Scientist: The target is the uncharacterized protein MTH_386 from Methanothermobacter thermautotrophicus: MLIMLIQITGIIVVLMALRTLLAQDRAERLLYLNAMSFGISAMIALYVGTAFGAVLATVYFVASTITSNAIAHTLDRVGEEMVIED

The starting minibinder is: HEEHEEEREERLERLRRIRREIAPILAFLVEGIVKELKEEGNEGLADFIEILFEGNQEANDEVLSYA

The two are predicted to dock like this:
Amino acid sequence: MLIMLIQITGIIVVLMALRTLLAQDRAERLLYLNAMSFGISAMIALYVGTAFGAVLATVYFVASTITSNAIAHTLDRVGEEMVIED
Amino acid sequence: HEEHEEEREERLERLRRIRREIAPILAFLVEGIVKELKEEGNEGLADFIEILFEGNQEANDEVLSYA
Repeated sequence: MLIMLIQITGIIVVLMALRTLLAQDRAERLLYLNAMSFGISAMIALYVGTAFGAVLATVYFVASTITSNAIAHTLDRVGEEMVIED
Repeated sequence: HEEHEEEREERLERLRRIRREIAPILAFLVEGIVKELKEEGNEGLADFIEILFEGNQEANDEVLSYA
């Protein structure tokens, strides 16, 4: 049962990756990347099944979400500059 | 300048719709995973998965706040 849920999570991660590639809005892309980060982190923790696995999953999740937030912050500044030029 | 504000609001609304589409899917996975882990007696890992889901919600909140 748990293995099936891991497989379904993997399918969701692949679908989010495809949506990320097709998305035109960078903020939309970041939402998909956050979903991927969750799915990957969950699969790491469940697959390894140890405290070390949970630590690895946490490190990946935190690094991924910090990267996403930094990119979103940069997009906000660029968006303001484009508005001024327009 | 109102034209750019309306565009920003439409983009924010689209992003909120996308989040509403993704959130139930992840919640369904979390519910199933947590249930199976608790049935196996691994409540520690079940709690971890719930914390990950909360982190995902917070990360999405941050994306929308900067959009």

Colleague: All the structures and binding effects we discuss are computed, not measured.

Scientist: In the binder's second helix, A59 grazes target N34, T65 and N69, and E62 rests against that same N69. What's the binding outcome of A59N with E62T?

Colleague: A slight predicted improvement, so both changes carry forward. Binder N59 makes a backbone hydrogen bond to target N34 and also bonds to target T65, while binder T62 hardly reaches target N69. The polar pairing may help, but neither change is tested alone.

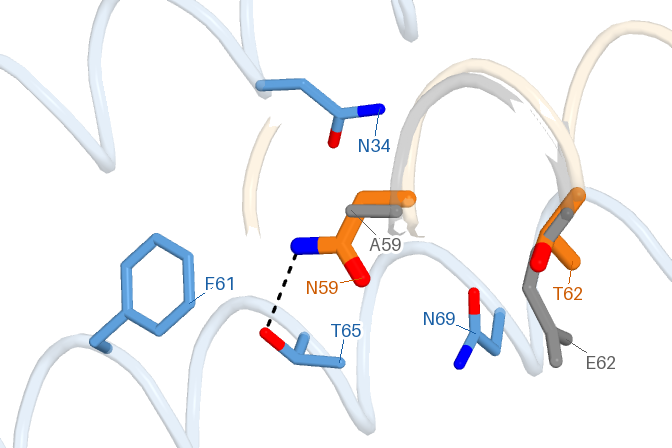
A59N and E62T near target N34, T65 and N69, with old side chains gray, new ones orange and target residues blue. In every panel, a dashed line is a polar contact in that particular model; the description keeps to bonds found in a majority of the models.

Scientist: Binder G32 and L45 only brush target L5 and A45, respectively. Could you say whether G32M with L45W is favourable?

Colleague: It's predicted to be neutral, so the running best stays. Binder M32 meets target L5, and binder W45 covers target A45, G49, T50 and A54. Salt bridges to target D25 and R19 disappear while one to E80 forms, so losses may offset the added packing.

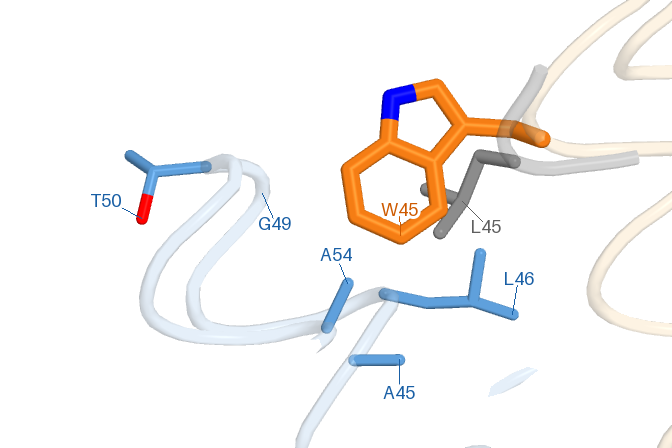
L45W beside target A45, G49, T50 and A54.

Scientist: Binder E21, in the first helix, forms a salt bridge with target R19. Suppose E21D were present. Would binding be poorer?

Colleague: No, it's modelled as about as good as before, and E21 stays. The shorter aspartate holds no steady target contact, suggesting that this salt bridge contributes little.

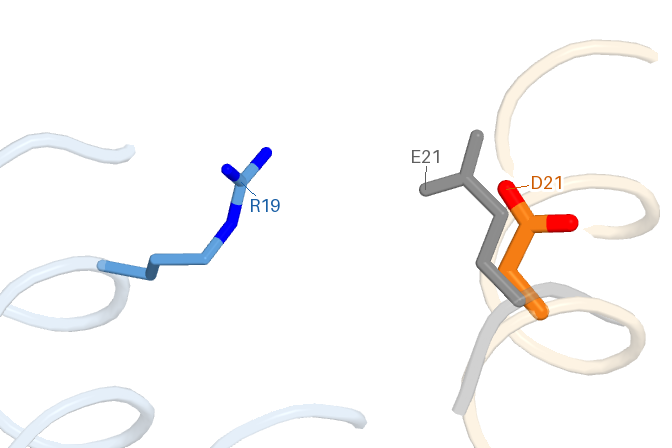
E21D with target R19.

Scientist: Binder I49 sits against target A42. Is I49G something I'd regret ordering?

Colleague: Probably; predicted binding gets worse. Glycine only grazes target F38, and binder L37 loses target L2 and L46. Removing the side chain likely leaves a hydrophobic gap, and glycine may also loosen the second helix.

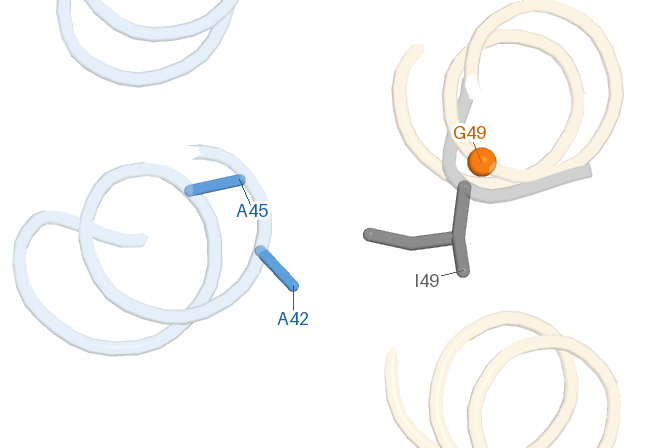
I49G near target A42 and A45.

Scientist: Binder N56 leans on target F38. Is N56L an upgrade over the running best?

Colleague: No, the prediction is a sideways move, so N56 remains. Leucine touches target N34 and F38, but binder L26 loses that ring and binder R11 loses its packing on target D25. The design may simply trade contacts.

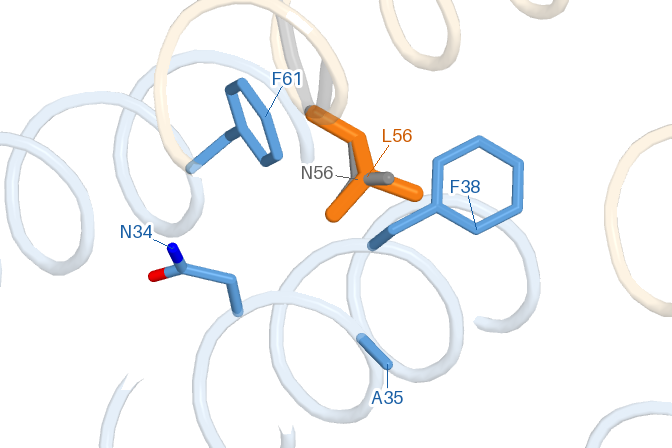
N56L among target N34, F38 and F61.

Scientist: Binder N59 hydrogen-bonds with target N34 and T65. What's the binding outcome of N59F?

Colleague: A predicted reduction, so it's dropped. This design has no reliably placed complex, leaving no contacts to explain the result. A phenyl ring may be too bulky here, but that's a guess.

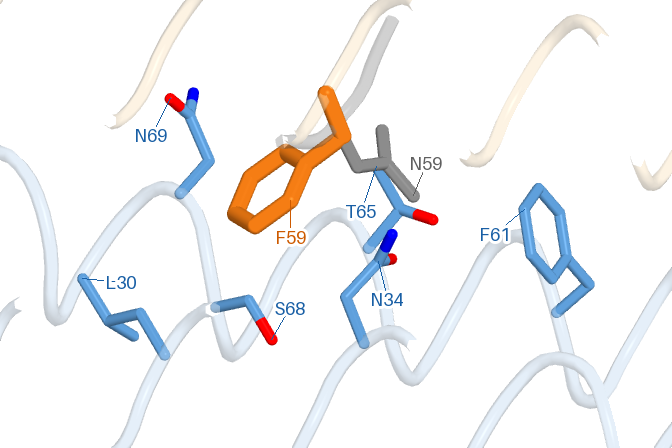
N59F with target N34, F61, T65 and N69.

Scientist: Binder R8 has no lasting target contact, while binder N60 touches target L31 and hydrogen-bonds to target N34. Is R8N with N60Y favourable?

Colleague: No, it's computed to be unfavourable. Binder Y60 touches both target residues without the hydrogen bond, and binder N59 also loses its bond to target N34. Disrupted polar pairing is a plausible cause, though R8N could contribute.

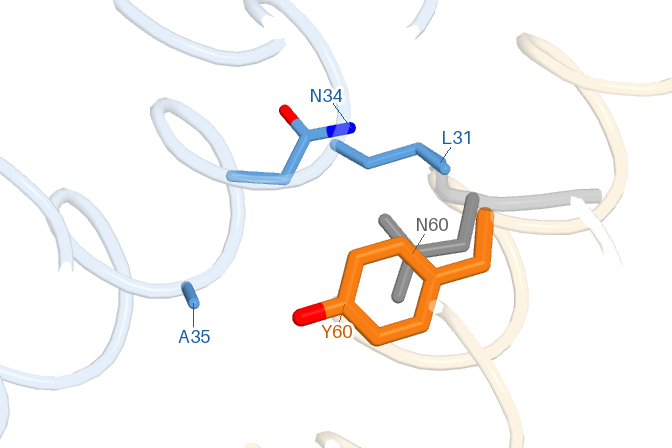
N60Y beside target L31, N34 and A35.

Scientist: Binder L29 lies against target I8 and T9. With L29N, would this become a poorer binder?

Colleague: No, it's expected to bind about as well, and L29 stays. Asparagine hydrogen-bonds to target T9 and touches target I12. Pairing with the threonine may compensate for losing a hydrophobic side chain.

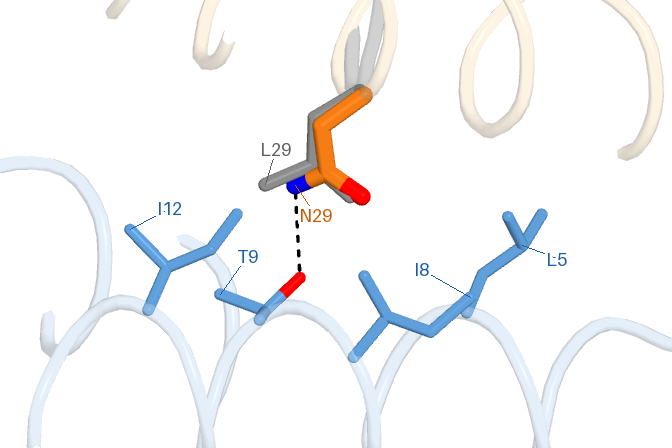
L29N near target I8, T9 and I12.

Scientist: Binder I22, in the first helix, nestles against target M16 and Y32. Would I regret ordering I22W?

Colleague: Probably; modelled binding gets worse. Tryptophan keeps target M16 but swaps Y32 for R19. Binder I18 loses target L31, and salt bridges to target D25 and R19 break. The large ring seems to disturb the surrounding fit.

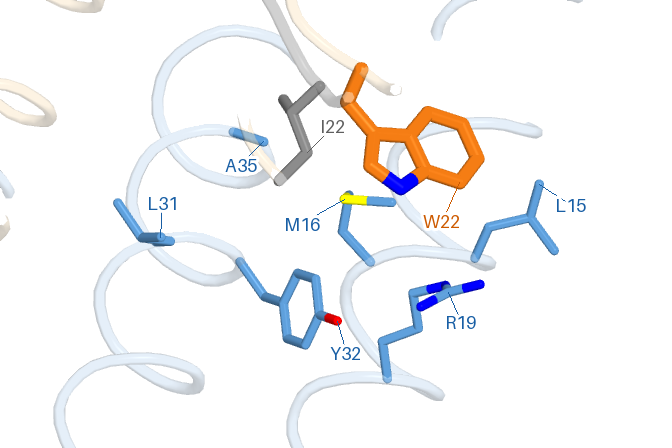
I22W among target M16, R19 and Y32.

Scientist: Binder E54 has no steady target partner, and binder N59 bonds to target N34 and T65. Is E54I with N59A an upgrade?

Colleague: No, it's a predicted sideways move, and neither is kept. Binder I54 finds no partner either, while A59 touches target T65 without hydrogen bonds. The asparagine's bonds may therefore matter little, though a new salt bridge from binder R14 to target D25 could mask their loss.

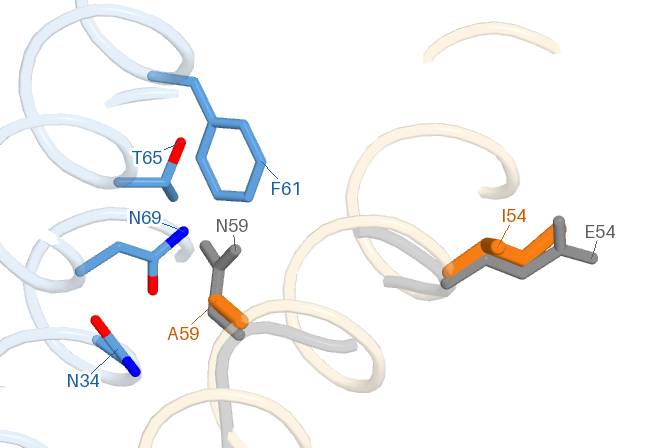
N59A and E54I, with target N34, T65 and N69.

Scientist: Binder F48, in the second helix, spans target A45, A54, A57 and T58. What does F48T do to binding?

Colleague: It brings a predicted improvement and joins the running best. Threonine keeps only target A54, but binder L45 now reaches target G49 and A54, while binder L52 loses target S41. Perhaps removing the ring lets this part of the helix settle against the target's small residues.

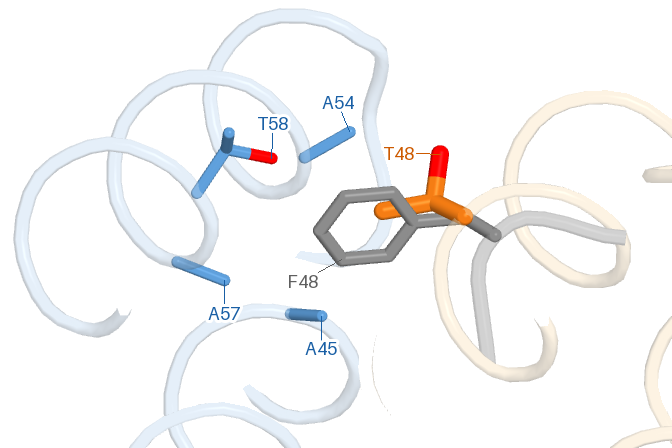
F48T facing target A45, A54, A57 and T58.

Scientist: Binder E40 touches target L2. Could you say whether E40M is a favourable change?

Colleague: It's neutral in the prediction, so E40 stays. Methionine touches the same leucine. Glutamate's carbon chain may already supply what packing this position needs.

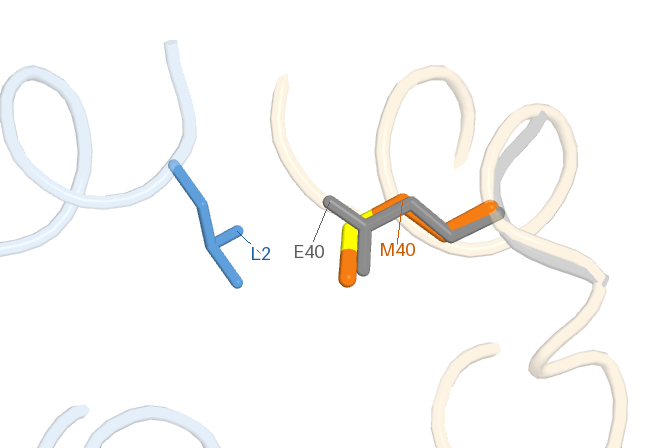
E40M beside target L2.

Scientist: Binder L26 contacts target A35 and F38. Suppose L26I were present. Would binding suffer?

Colleague: No, computed binding is about the same, and L26 remains. Isoleucine keeps target F38 but loses A35, and binder F53 also slips off target F38. A similarly sized hydrophobic residue seems adequate despite the rearrangement.

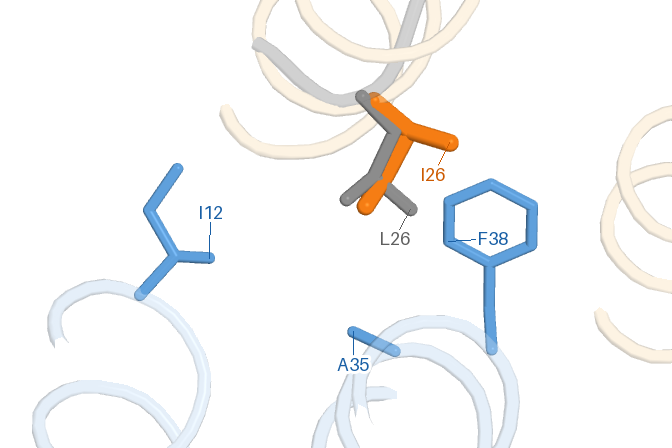
L26I near target I12, A35 and F38.

Scientist: Binder I22 touches target M16 and Y32, and binder N59 now hydrogen-bonds only to target T65. Is I22Y with N59Q an order I'd regret?

Colleague: Probably; binding is predicted to worsen. Binder Q59 keeps that bond and adds packing against target N34 and F61. Binder Y22 shifts to target A35 and bonds to the backbone of target L31, while binder I18, I25 and L26 lose contacts. As with I22W, an aromatic ring may disrupt the first helix's fit, but this pair doesn't isolate it.

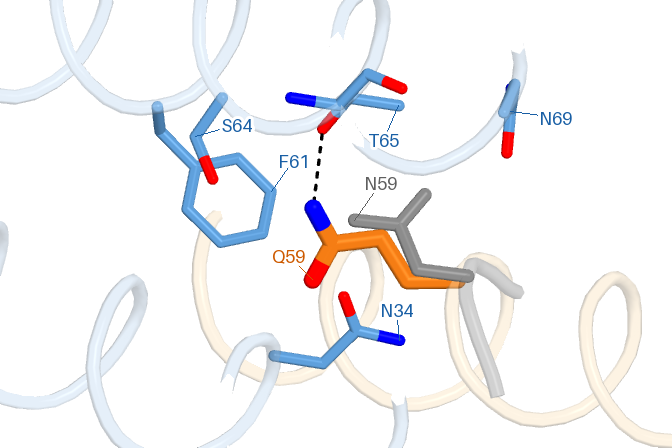
N59Q among target N34, F61 and T65.

Scientist: Binder E2, at the start of the first helix, makes no steady target contact. Is E2H an upgrade over the running best?

Colleague: Yes, it's a predicted upgrade, and it carries forward. Histidine makes no steady contact either, so the interface doesn't explain the gain.

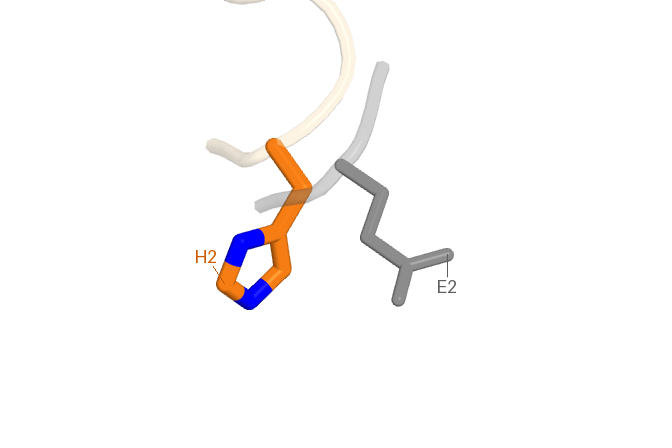
E2H, with the old binder laid onto the new pose and no target residue close enough to draw.

Scientist: Binder N56 still rests on target F38. What's the binding outcome of N56Q?

Colleague: No meaningful shift is predicted, so it isn't kept. The longer glutamine reaches target F61 as well as F38, while binder I22 trades target M16 for L31. The extra reach apparently adds little.

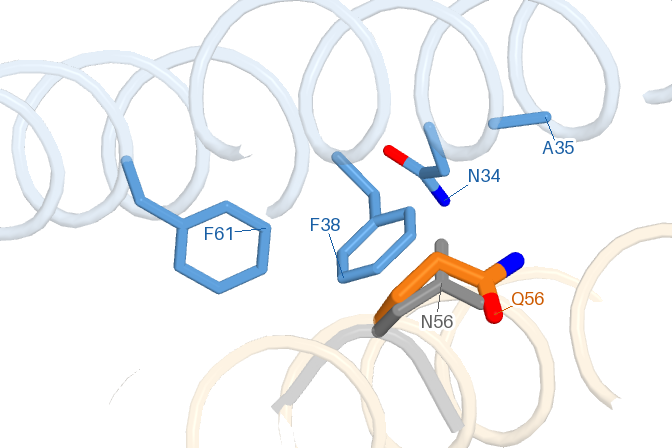
N56Q beside target F38 and F61.

Scientist: Binder I51, in the second helix, has no stable contact with the target. Is I51A favourable?

Colleague: It's modelled as neither favourable nor harmful, and I51 stays. Alanine also lacks a target partner, which probably explains why trimming is tolerated here, unlike at binder I49.

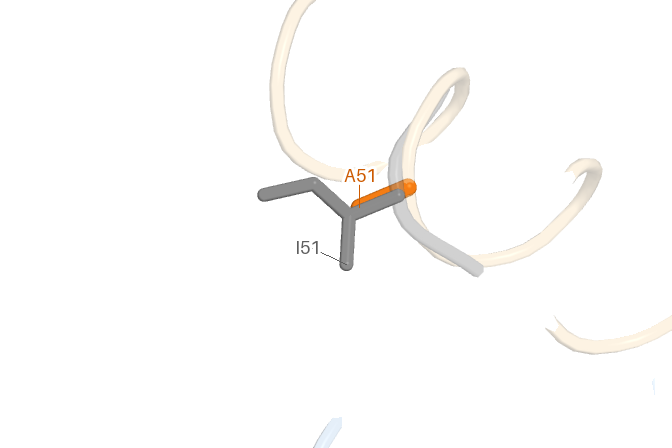
I51A, with no target residue near enough to draw.

Scientist: Binder N56 touches target F38, while binder Y66 lies against target A72, H73 and L75 and hydrogen-bonds to that histidine. Would N56V with Y66F make a poorer binder?

Colleague: No, it's expected to be about as good, and neither is adopted. Binder V56 touches target N34, F38 and F61. Binder F66 keeps target A72 and H73 but loses L75 and the hydrogen bond. The hydroxyl may be dispensable, unless valine compensates for it.

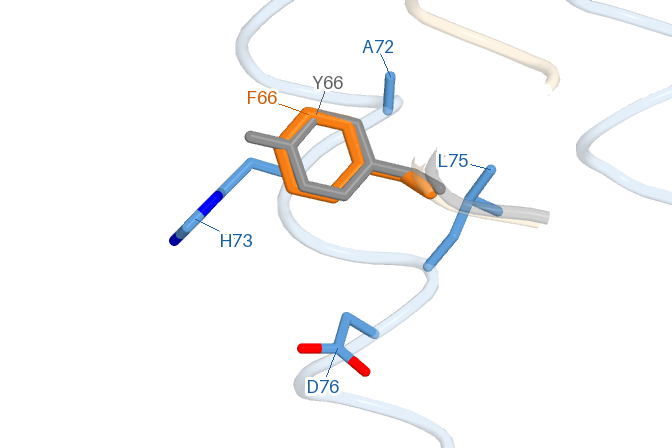
Y66F near target A72, H73 and L75.

Scientist: Which design is best overall?

Colleague: The one carrying E2H, F48T, A59N and E62T. It's predicted to bind far better than the start, with moderate confidence in the modelled interface: HHEHEEEREERLERLRRIRREIAPILAFLVEGIVKELKEEGNEGLADTIEILFEGNQENNDTVLSYA

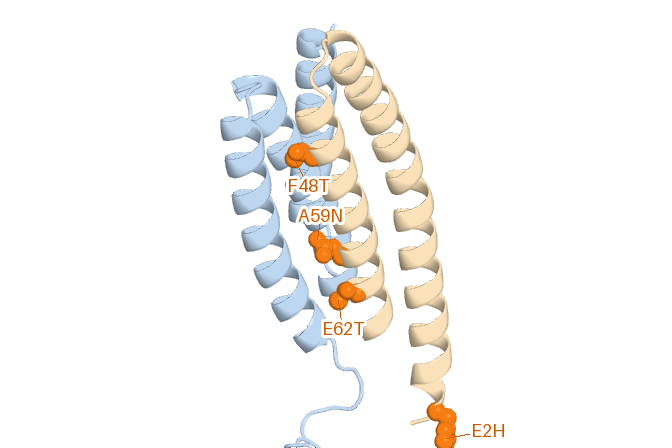
The whole final complex, with the target pale blue, the binder pale orange and side chains that differ from the start as orange spheres.

Scientist: What does this target want from a binder?

Colleague: The predictions favor two helices presenting a largely aliphatic face. On the first, binder L15, I18 and I22 cover the target patch around M16, L31 and Y32. Binder L26 and V30 meet target F38, and binder I33 and L37 meet target L46. On the second, binder I49 covers target A42, and binder L52 meets target F38 and F61. Most of these are never varied; the clearest support is for isoleucine at binder 22 and 49.

They also favor threonine over phenylalanine at binder 48, opposite the target's alanines, and histidine at binder 2, for reasons the contacts don't reveal. Near target N34 and T65, compact residues seem to suit: asparagine or alanine at binder 59 and, less certainly, a hydrogen-bonding asparagine at 60. Binder 21, 26, 29, 40, 51 and 56 tolerate the replacements tried.

The predictions argue against glycine at binder 49, tryptophan at 22 and phenylalanine at 59. Tyrosine at binder 22 or 60 is suspect too, though each appears only in a paired change. Adding contacts doesn't by itself improve predicted binding, so check what a larger side chain costs its neighbours.